Student: The target is a response regulator receiver domain-containing protein from Actinomycetes, with this sequence: MATVLIVEDDPLIASFIQKALVRRGHDVEWVQTGKAALDRIDKTGVDLQLLDLGLPDIDGLDVLRQLKERGDQTPVIVITSRSDPVDRSKAESFGVKAYLTKPFPLADLFALVDAAL

The starting minibinder is: QESFEEIIKKFGPKNSEIAELLEALRDDEDVQRFVMLIPENPESWDEEEDEILLEILEEEKKKKQ

A model of the two together, with the target as the first chain:
């Protein structure tokens, strides 16, 4: 069992991912903003972060930058609609485990989560 | 880009309960956006994906009523 943090502002997308991961035996927490994600990660106990880049308060790439500056080692999988190769390259430079674009099959999500844990 | 109407039609033969829920929620902008971002090719979804979607749509319908 792992604690997975979903960082996603769309409640239905978050619910879809949450229900899928709970069915697989994970504890799942959900936050809707980049600032909330940083605050939650700072309290520790998160084993994996699923991060959308299109957040309402700050860019998800800025979340990654701040985590790197803090020395945080929590694995991150980016899950986002942003398919621009520059965004992928920047996320990869921050050491994310994977970059998954929406839409995606659940099998791909499960494989990436398993590999990151 | 598939329209919301095309997506409803794809569920009709496969899972009429999902199609009925999508029809009941057709004016919900959040549901429309959500369905446009779920996995491609709803016709090929397995039972787990259908079950999760059904739970979400039932919850959304309860919120409207």
């Amino acid at each position: 069992m792992a604690t997975v943090l979903i960082v996603e502002d769309d409640p239905l997308i978050a619910s879809f991912i949450q229900k899928a991961l709970v069915r697989r035996g994970h504890d799942v927490e959900w936050v809707q903003t980049g600032k909330a994600a940083l605050d939650r990660i700072d309290k520790t106990g998160v084993d994996l972060q699923l991060l959308d880049l299109g957040l309402p308060d700050i860019d998800g790439l800025d979340v990654l930058r701040q985590l790197k500056e803090r020395g945080d080692q929590t694995p991150v999988i980016v899950i986002t609609s942003r398919s621009d190769p520059v965004d992928r390259s920047k996320a990869e430079s921050f050491g994310v485990k994977a970059y998954l674009t929406k839409p995606f099959p659940l099998a791909d999500l499960f494989a990436l989560v398993d590999a990151a844990l | 880009q598939e329209s919301f109407e095309e997506i409803i039609k794809k569920f009709g033969p496969k899972n009429s309960e999902i199609a009925e829920l999508l029809e009941a929620l057709r004016d919900d902008e959040d549901v429309q956006r959500f369905v446009m971002l779920i996995p491609e090719n709803p016709e090929s979804w397995d039972e787990e994906e259908d079950e999760i979607l059904l739970e979400i749509l039932e919850e959304e319908k309860k919120k409207k009523q």

Tutor: Every structure and outcome we discuss is a computational prediction, not a measurement.

Student: Should I expect L37S to leave binding intact, or change it?

Tutor: Leave it intact, by prediction. Leu37, in the binder's third helix, rests against the target's Ile13. The smaller, polar serine still reaches Ile13, and the binder's Ile38 picks up the target's Phe16. A large hydrophobic side chain seems unnecessary here. The starting design remains the current lead.

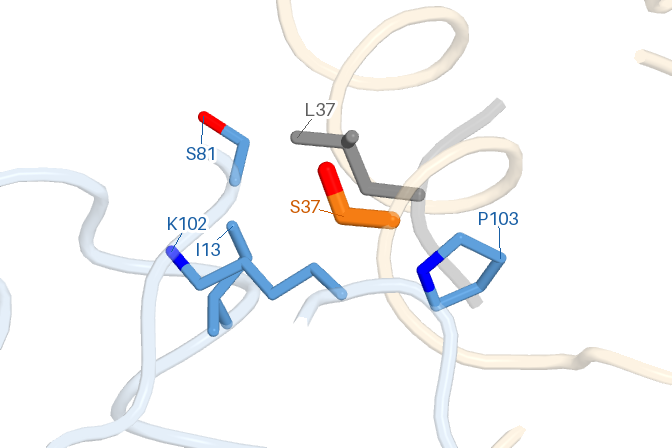
L37S near the target's Ile13, Ser81, Lys102 and Pro103, with the old side chain gray, the new one orange and target residues blue. Only one of the repeated predictions is pictured each time, with dashes for its possible hydrogen bonds; the text counts only contacts that most of the models share.

Student: With F34L, is binding increased, decreased or unchanged?

Tutor: Increased, the prediction says. Phe34, also in helix 3, lies on a hydrophobic patch formed by the target's Leu12, Ile13 and Phe16. Leucine gives up Ile13 but keeps the others. The binder's Leu37 now meets Phe16 and its Asp30 meets Leu12, although Asp30 also nears the like-charged target Asp10. A smaller nonpolar side chain may let the helix settle better. F34L enters the current lead.

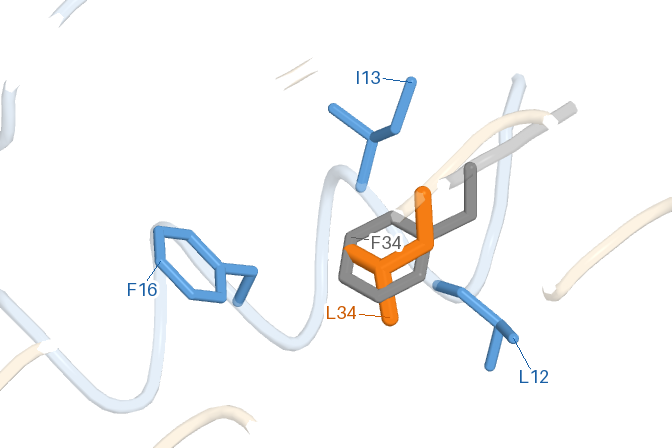
F34L beside the target's Leu12, Ile13 and Phe16.

Student: Does L34K weaken or strengthen the binder's grip?

Tutor: It is predicted to weaken it greatly. Leu34 sits against the target's Leu12 and Phe16, whereas with lysine no reliable bound arrangement emerges. There are no new contacts to interpret, but burying a charge against such an oily surface is probably costly.

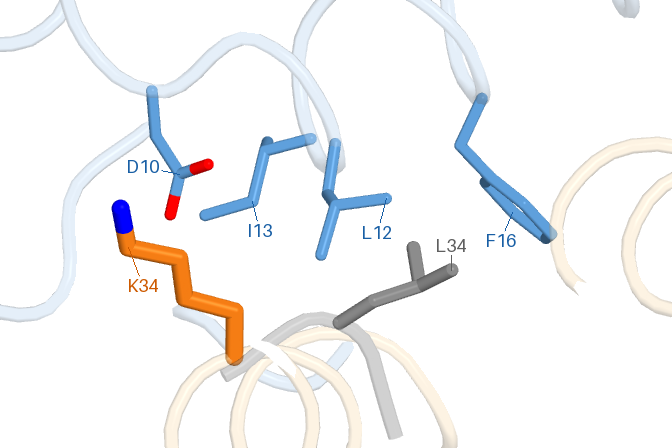
L34K with the target's Asp10, Leu12, Ile13 and Phe16.

Student: Were the binder to carry E49K, how would it fare against the current lead?

Tutor: Likely worse. Glu49, in binder helix 4, touches the target's Leu106 and hydrogen-bonds to its backbone. Lysine keeps the touch but loses the bond. A carboxylate can accept a hydrogen bond from a backbone NH and lysine's amino group cannot, which plausibly explains the decline.

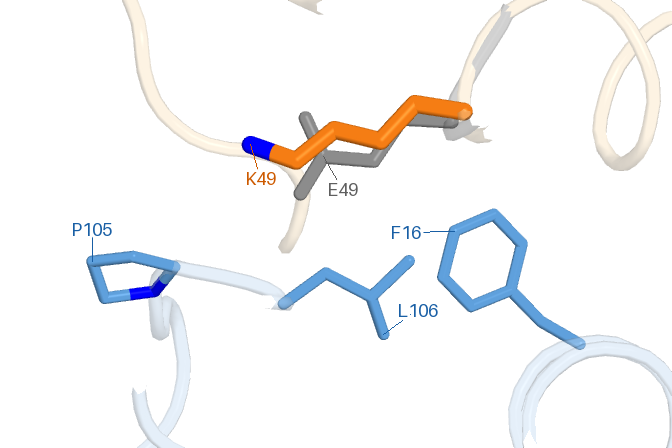
E49K near the target's Phe16, Pro105 and Leu106.

Student: Would L34Y count as an affinity-maturing mutation?

Tutor: No, predicted affinity erodes sharply. Tyrosine covers the target's Leu12, Ile13 and Phe16, as the original phenylalanine does, while the neighboring contacts that came with leucine disappear. Both aromatic residues fare worse than leucine, so the ring may be too bulky, and tyrosine's hydroxyl may add a burial penalty.

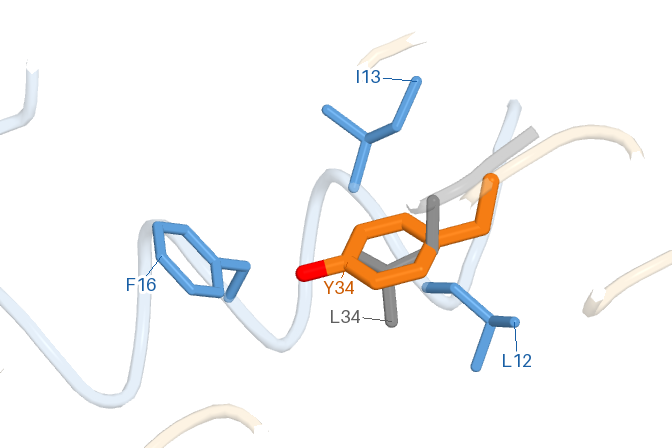
L34Y against the target's Leu12, Ile13 and Phe16.

Student: Should I expect E55A to alter binding?

Tutor: No, modelled binding stays about the same. Glu55, in helix 4, lies against the target's Lys19 and forms a salt bridge with it. Alanine makes no lasting contact. Meanwhile the binder's Glu48 reaches the target's Arg23, and its Asp30 no longer crowds the target's Asp10. Either these shifts compensate or the bridge is worth little. The current lead keeps Glu55.

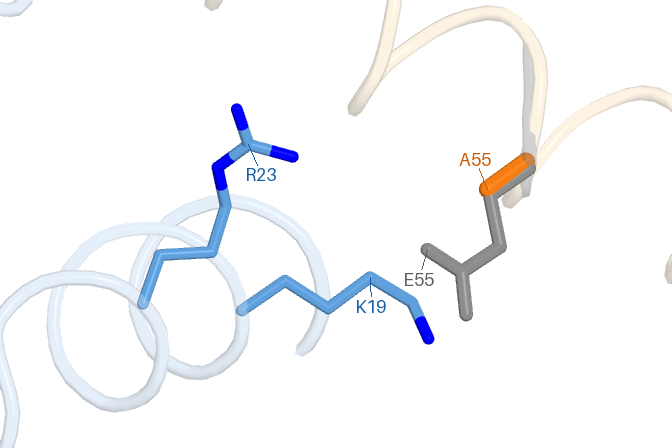
E55A opposite the target's Lys19 and Arg23.

Student: How would you classify the effect of E48W on binding?

Tutor: As a predicted decrease. Glu48, in helix 4, pairs with the target's Arg24 and touches Phe110. Tryptophan spreads over Ala20, Arg23, Leu106 and Phe110, but cannot form the salt bridge. The binder's Leu34 gains the target's Ile13, yet Leu37 leaves Phe16 and Phe104, and Glu49 loses its backbone hydrogen bond. The big ring seems to disrupt more than it adds.

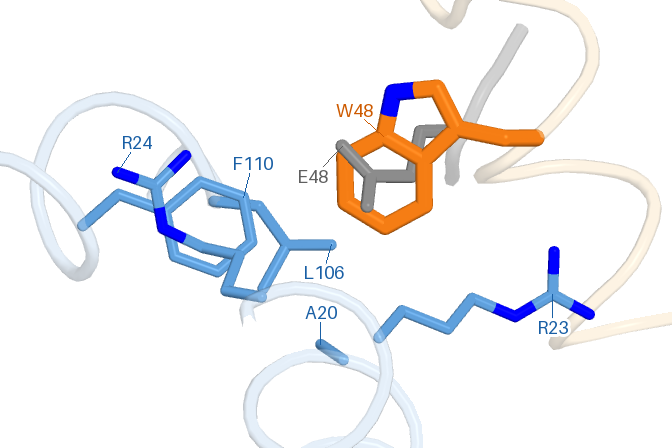
E48W among the target's Ala20, Arg23, Arg24, Leu106 and Phe110.

Student: Does E51D loosen or tighten the grip?

Tutor: Neither, the computed grip is essentially unchanged. Glu51, in helix 4, forms a salt bridge with the target's Arg23. Aspartate has the same charge but is one carbon shorter, and only grazes the arginine. This pairing appears dispensable, perhaps because water competes for both charges. The current lead stands.

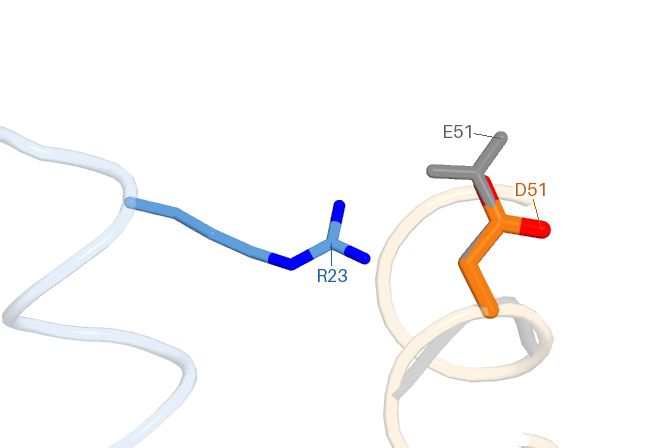
E51D facing the target's Arg23.

Student: How would a binder with P39V compare with the current lead?

Tutor: Likely better. Pro39, in the binder's loop after helix 3, rests on the target's Phe104 and Pro105, whereas valine just brushes Pro103. The gains lie elsewhere: binder Ile38 reaches the target's Ile13 and Phe104, Leu34 reaches Ile13, and Asp30 is no longer close to Asp10. Leu34 and Leu37 do both leave Phe16. Removing proline's backbone constraint may let this segment reseat. P39V joins F34L in the current lead.

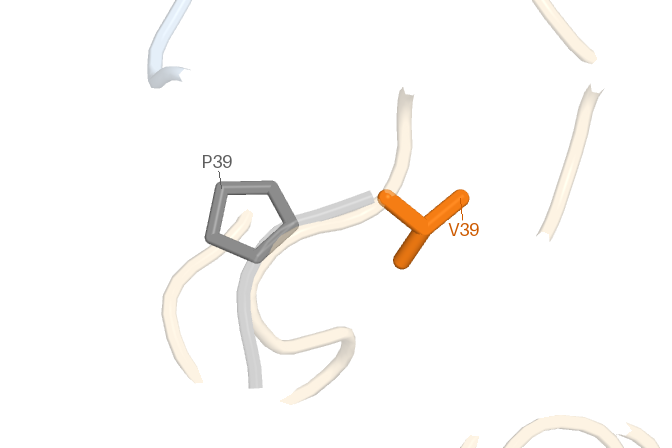
P39V, with the old binder laid onto the new pose and no target residue close enough to draw.

Student: Would I56V mature affinity?

Tutor: No, predicted affinity stays flat. Ile56, in helix 4, nestles against the target's Ser15, Phe16 and Lys19. Valine keeps these and adds Leu12, although binder Glu55 loses its bridge to Lys19 and Asp30 approaches the target's Asp10 again. A slightly smaller branched, nonpolar side chain apparently serves equally well. The current lead retains Ile56.

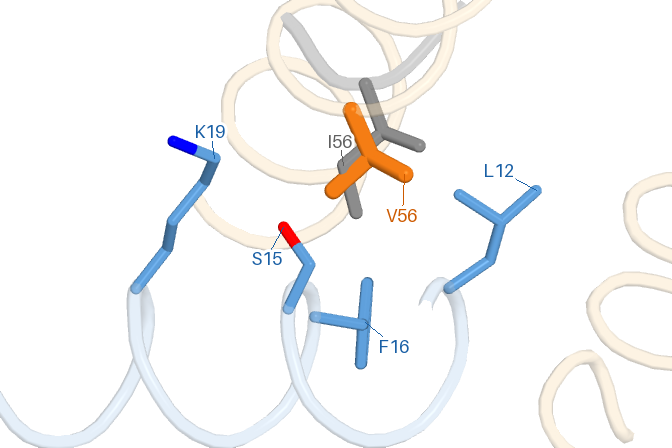
I56V beside the target's Leu12, Ser15, Phe16 and Lys19.

Student: Would I56Q leave binding intact, or change it?

Tutor: Change it, much for the worse, in the prediction. Isoleucine's fit against the target's Ser15, Phe16 and Lys19 gives way to a complex that cannot be placed with confidence. Since valine is tolerated, I infer that this spot needs nonpolar character, which glutamine's amide lacks.

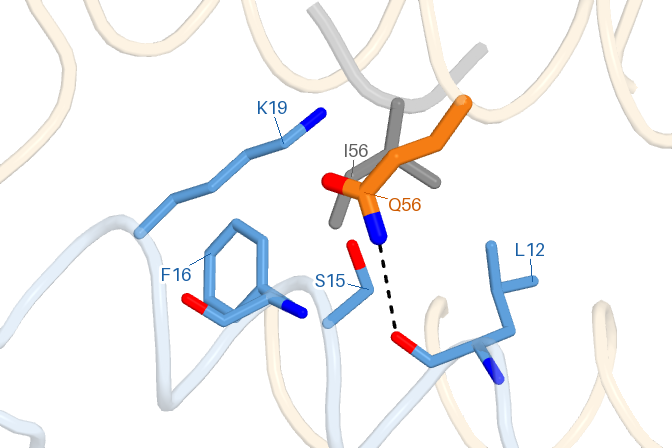
I56Q with the target's Leu12, Ser15, Phe16 and Lys19.

Student: Is binding increased, decreased or unchanged by D30F?

Tutor: Greatly decreased, as modelled. Asp30, in helix 3, touches the target's Leu12. Phenylalanine touches both Leu12 and Pro11, and the binder's Leu37 gains the target's Lys102. Those added contacts do not explain such a large drop.

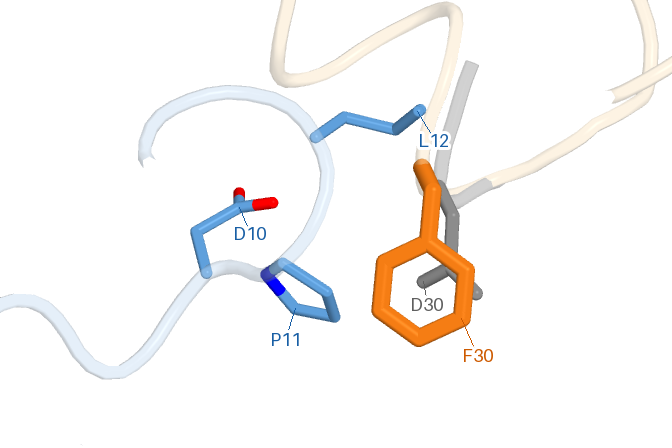
D30F near the target's Asp10, Pro11 and Leu12.

Student: Now that the current lead has Val39, does E49K weaken or strengthen its grip?

Tutor: It weakens the predicted grip. Lysine again stays against the target's Leu106 but forfeits the hydrogen bond to its backbone, and a new contact between binder Leu37 and target Lys102 does not make up for it. Seeing this in both backgrounds supports the idea that the bond matters.

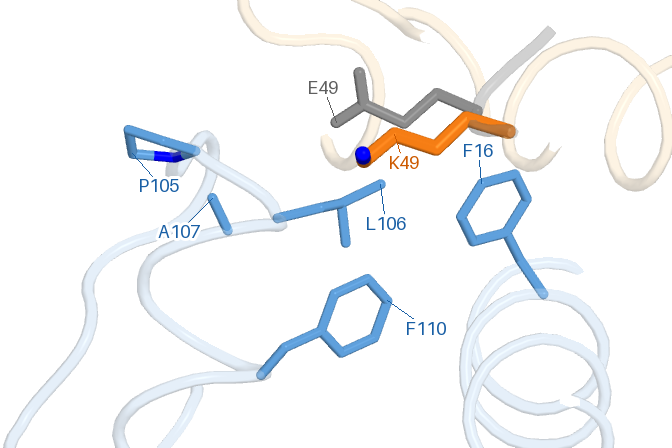
E49K with the target's Phe16, Pro105, Leu106, Ala107 and Phe110.

Student: Were the binder to carry I56Y, how would it fare?

Tutor: Likely far worse than the current lead. Tyrosine keeps the target's Phe16 but loses Ser15 and Lys19. The binder's Trp45 moves from Phe16 to Leu106, Ile52 leaves Lys19, and Glu40 leaves Pro103. Leu34 regains Phe16 and Glu49 gains a hydrogen bond to the backbone of the target's Ala107. Such widespread rearrangement suggests the ring is too large for a space that suits isoleucine or valine.

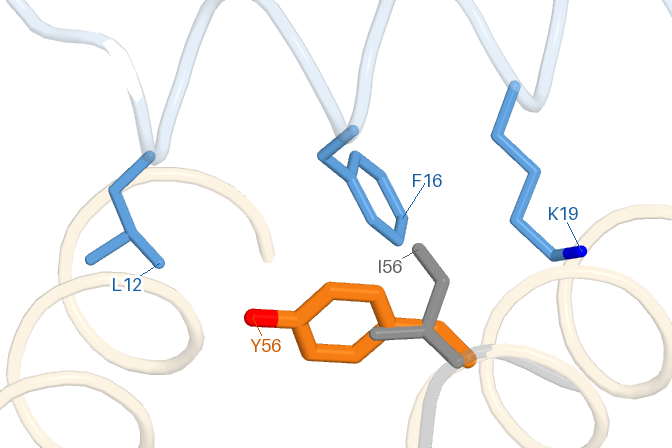
I56Y near the target's Leu12, Phe16 and Lys19, with the old binder laid onto the new pose.

Student: Would E59D be considered affinity-maturing?

Tutor: No, computed affinity holds about level. Glu59, in helix 4, forms a salt bridge with the target's Lys19, and the shorter aspartate has no steady partner. Binder Glu55 also faces that lysine, which may make either bridge expendable. The current lead is unchanged.

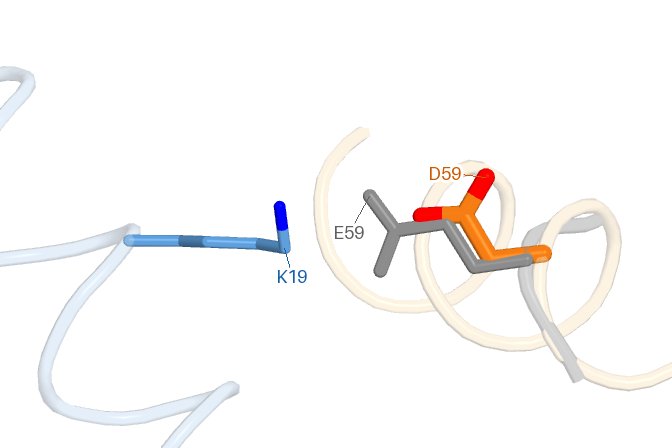
E59D opposite the target's Lys19.

Student: Should I expect V39L to preserve binding, or change it?

Tutor: Change it, for the worse, by prediction. Both side chains merely skim the target's Pro103, and the binder's Leu34 and Ile56 gain the target's Phe16 and Leu12, respectively. The contacts leave the decline unexplained. Leucine also lacks proline's constraint, so valine's advantage may involve its compact shape or backbone preferences too.

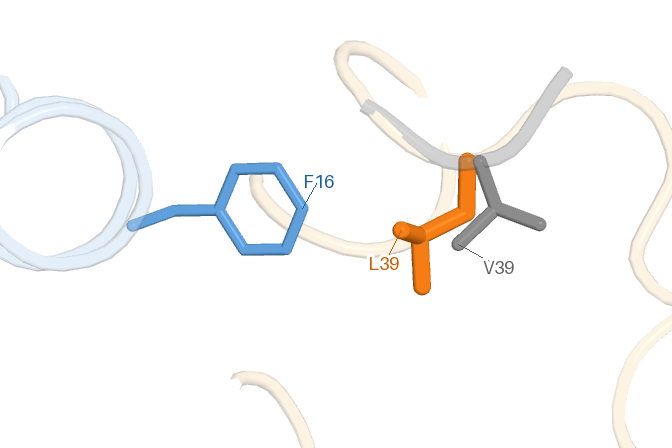
V39L with the target's Phe16.

Student: On the current lead, with Leu34 and Val39, how would you classify L37S?

Tutor: As a predicted increase in binding. Serine keeps leucine's contact with the target's Ile13, while binder Asp30 leaves Leu12 and Ile38 leaves Ile13 and Phe104. These losses do not account for the gain. The same mutation is neutral in the starting design, so its value seems to depend on its neighbors. L37S is carried forward.

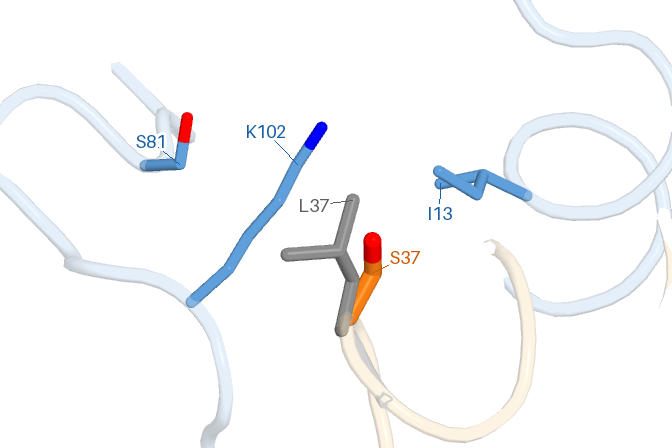
L37S near the target's Ile13, Ser81 and Lys102.

Student: Which design is best overall?

Tutor: The one combining F34L, P39V and L37S. It has a confidently modelled interface and is predicted to bind far better than the starting design: QESFEEIIKKFGPKNSEIAELLEALRDDEDVQRLVMSIVENPESWDEEEDEILLEILEEEKKKKQ

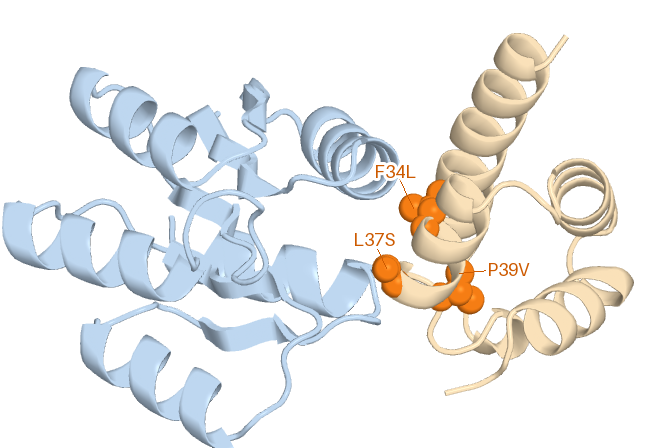
The whole final complex, with the target pale blue, the binder pale orange and side chains that differ from the start as orange spheres.

Student: What does this target want from a binder?

Tutor: The predictions favor compact nonpolar side chains on and around the target's Leu12, Ile13 and Phe16. That means leucine at binder position 34 and isoleucine or valine at 56. The binder's Ile38, Trp45 and Ile52 also cover Phe16, though none is varied here. Valine is preferred at loop position 39, and with Leu34 and Val39 in place, so is serine at 37.

Among polar contacts, they favor keeping Glu49 for its hydrogen bond to the target's Leu106 backbone. Binder Arg33 pairs with the target's Asp10, but its importance is untested. The binder's glutamates at 51, 55 and 59 complement the target's Lys19 and Arg23, yet each bridge can be lost singly at little predicted cost.

They disfavor lysine at binder positions 34 and 49, glutamine at 56, leucine at 39, and the aromatic rings tried at 30, 34, 48 and 56. On this surface, a side chain that fits is predicted to do better than one that simply touches more.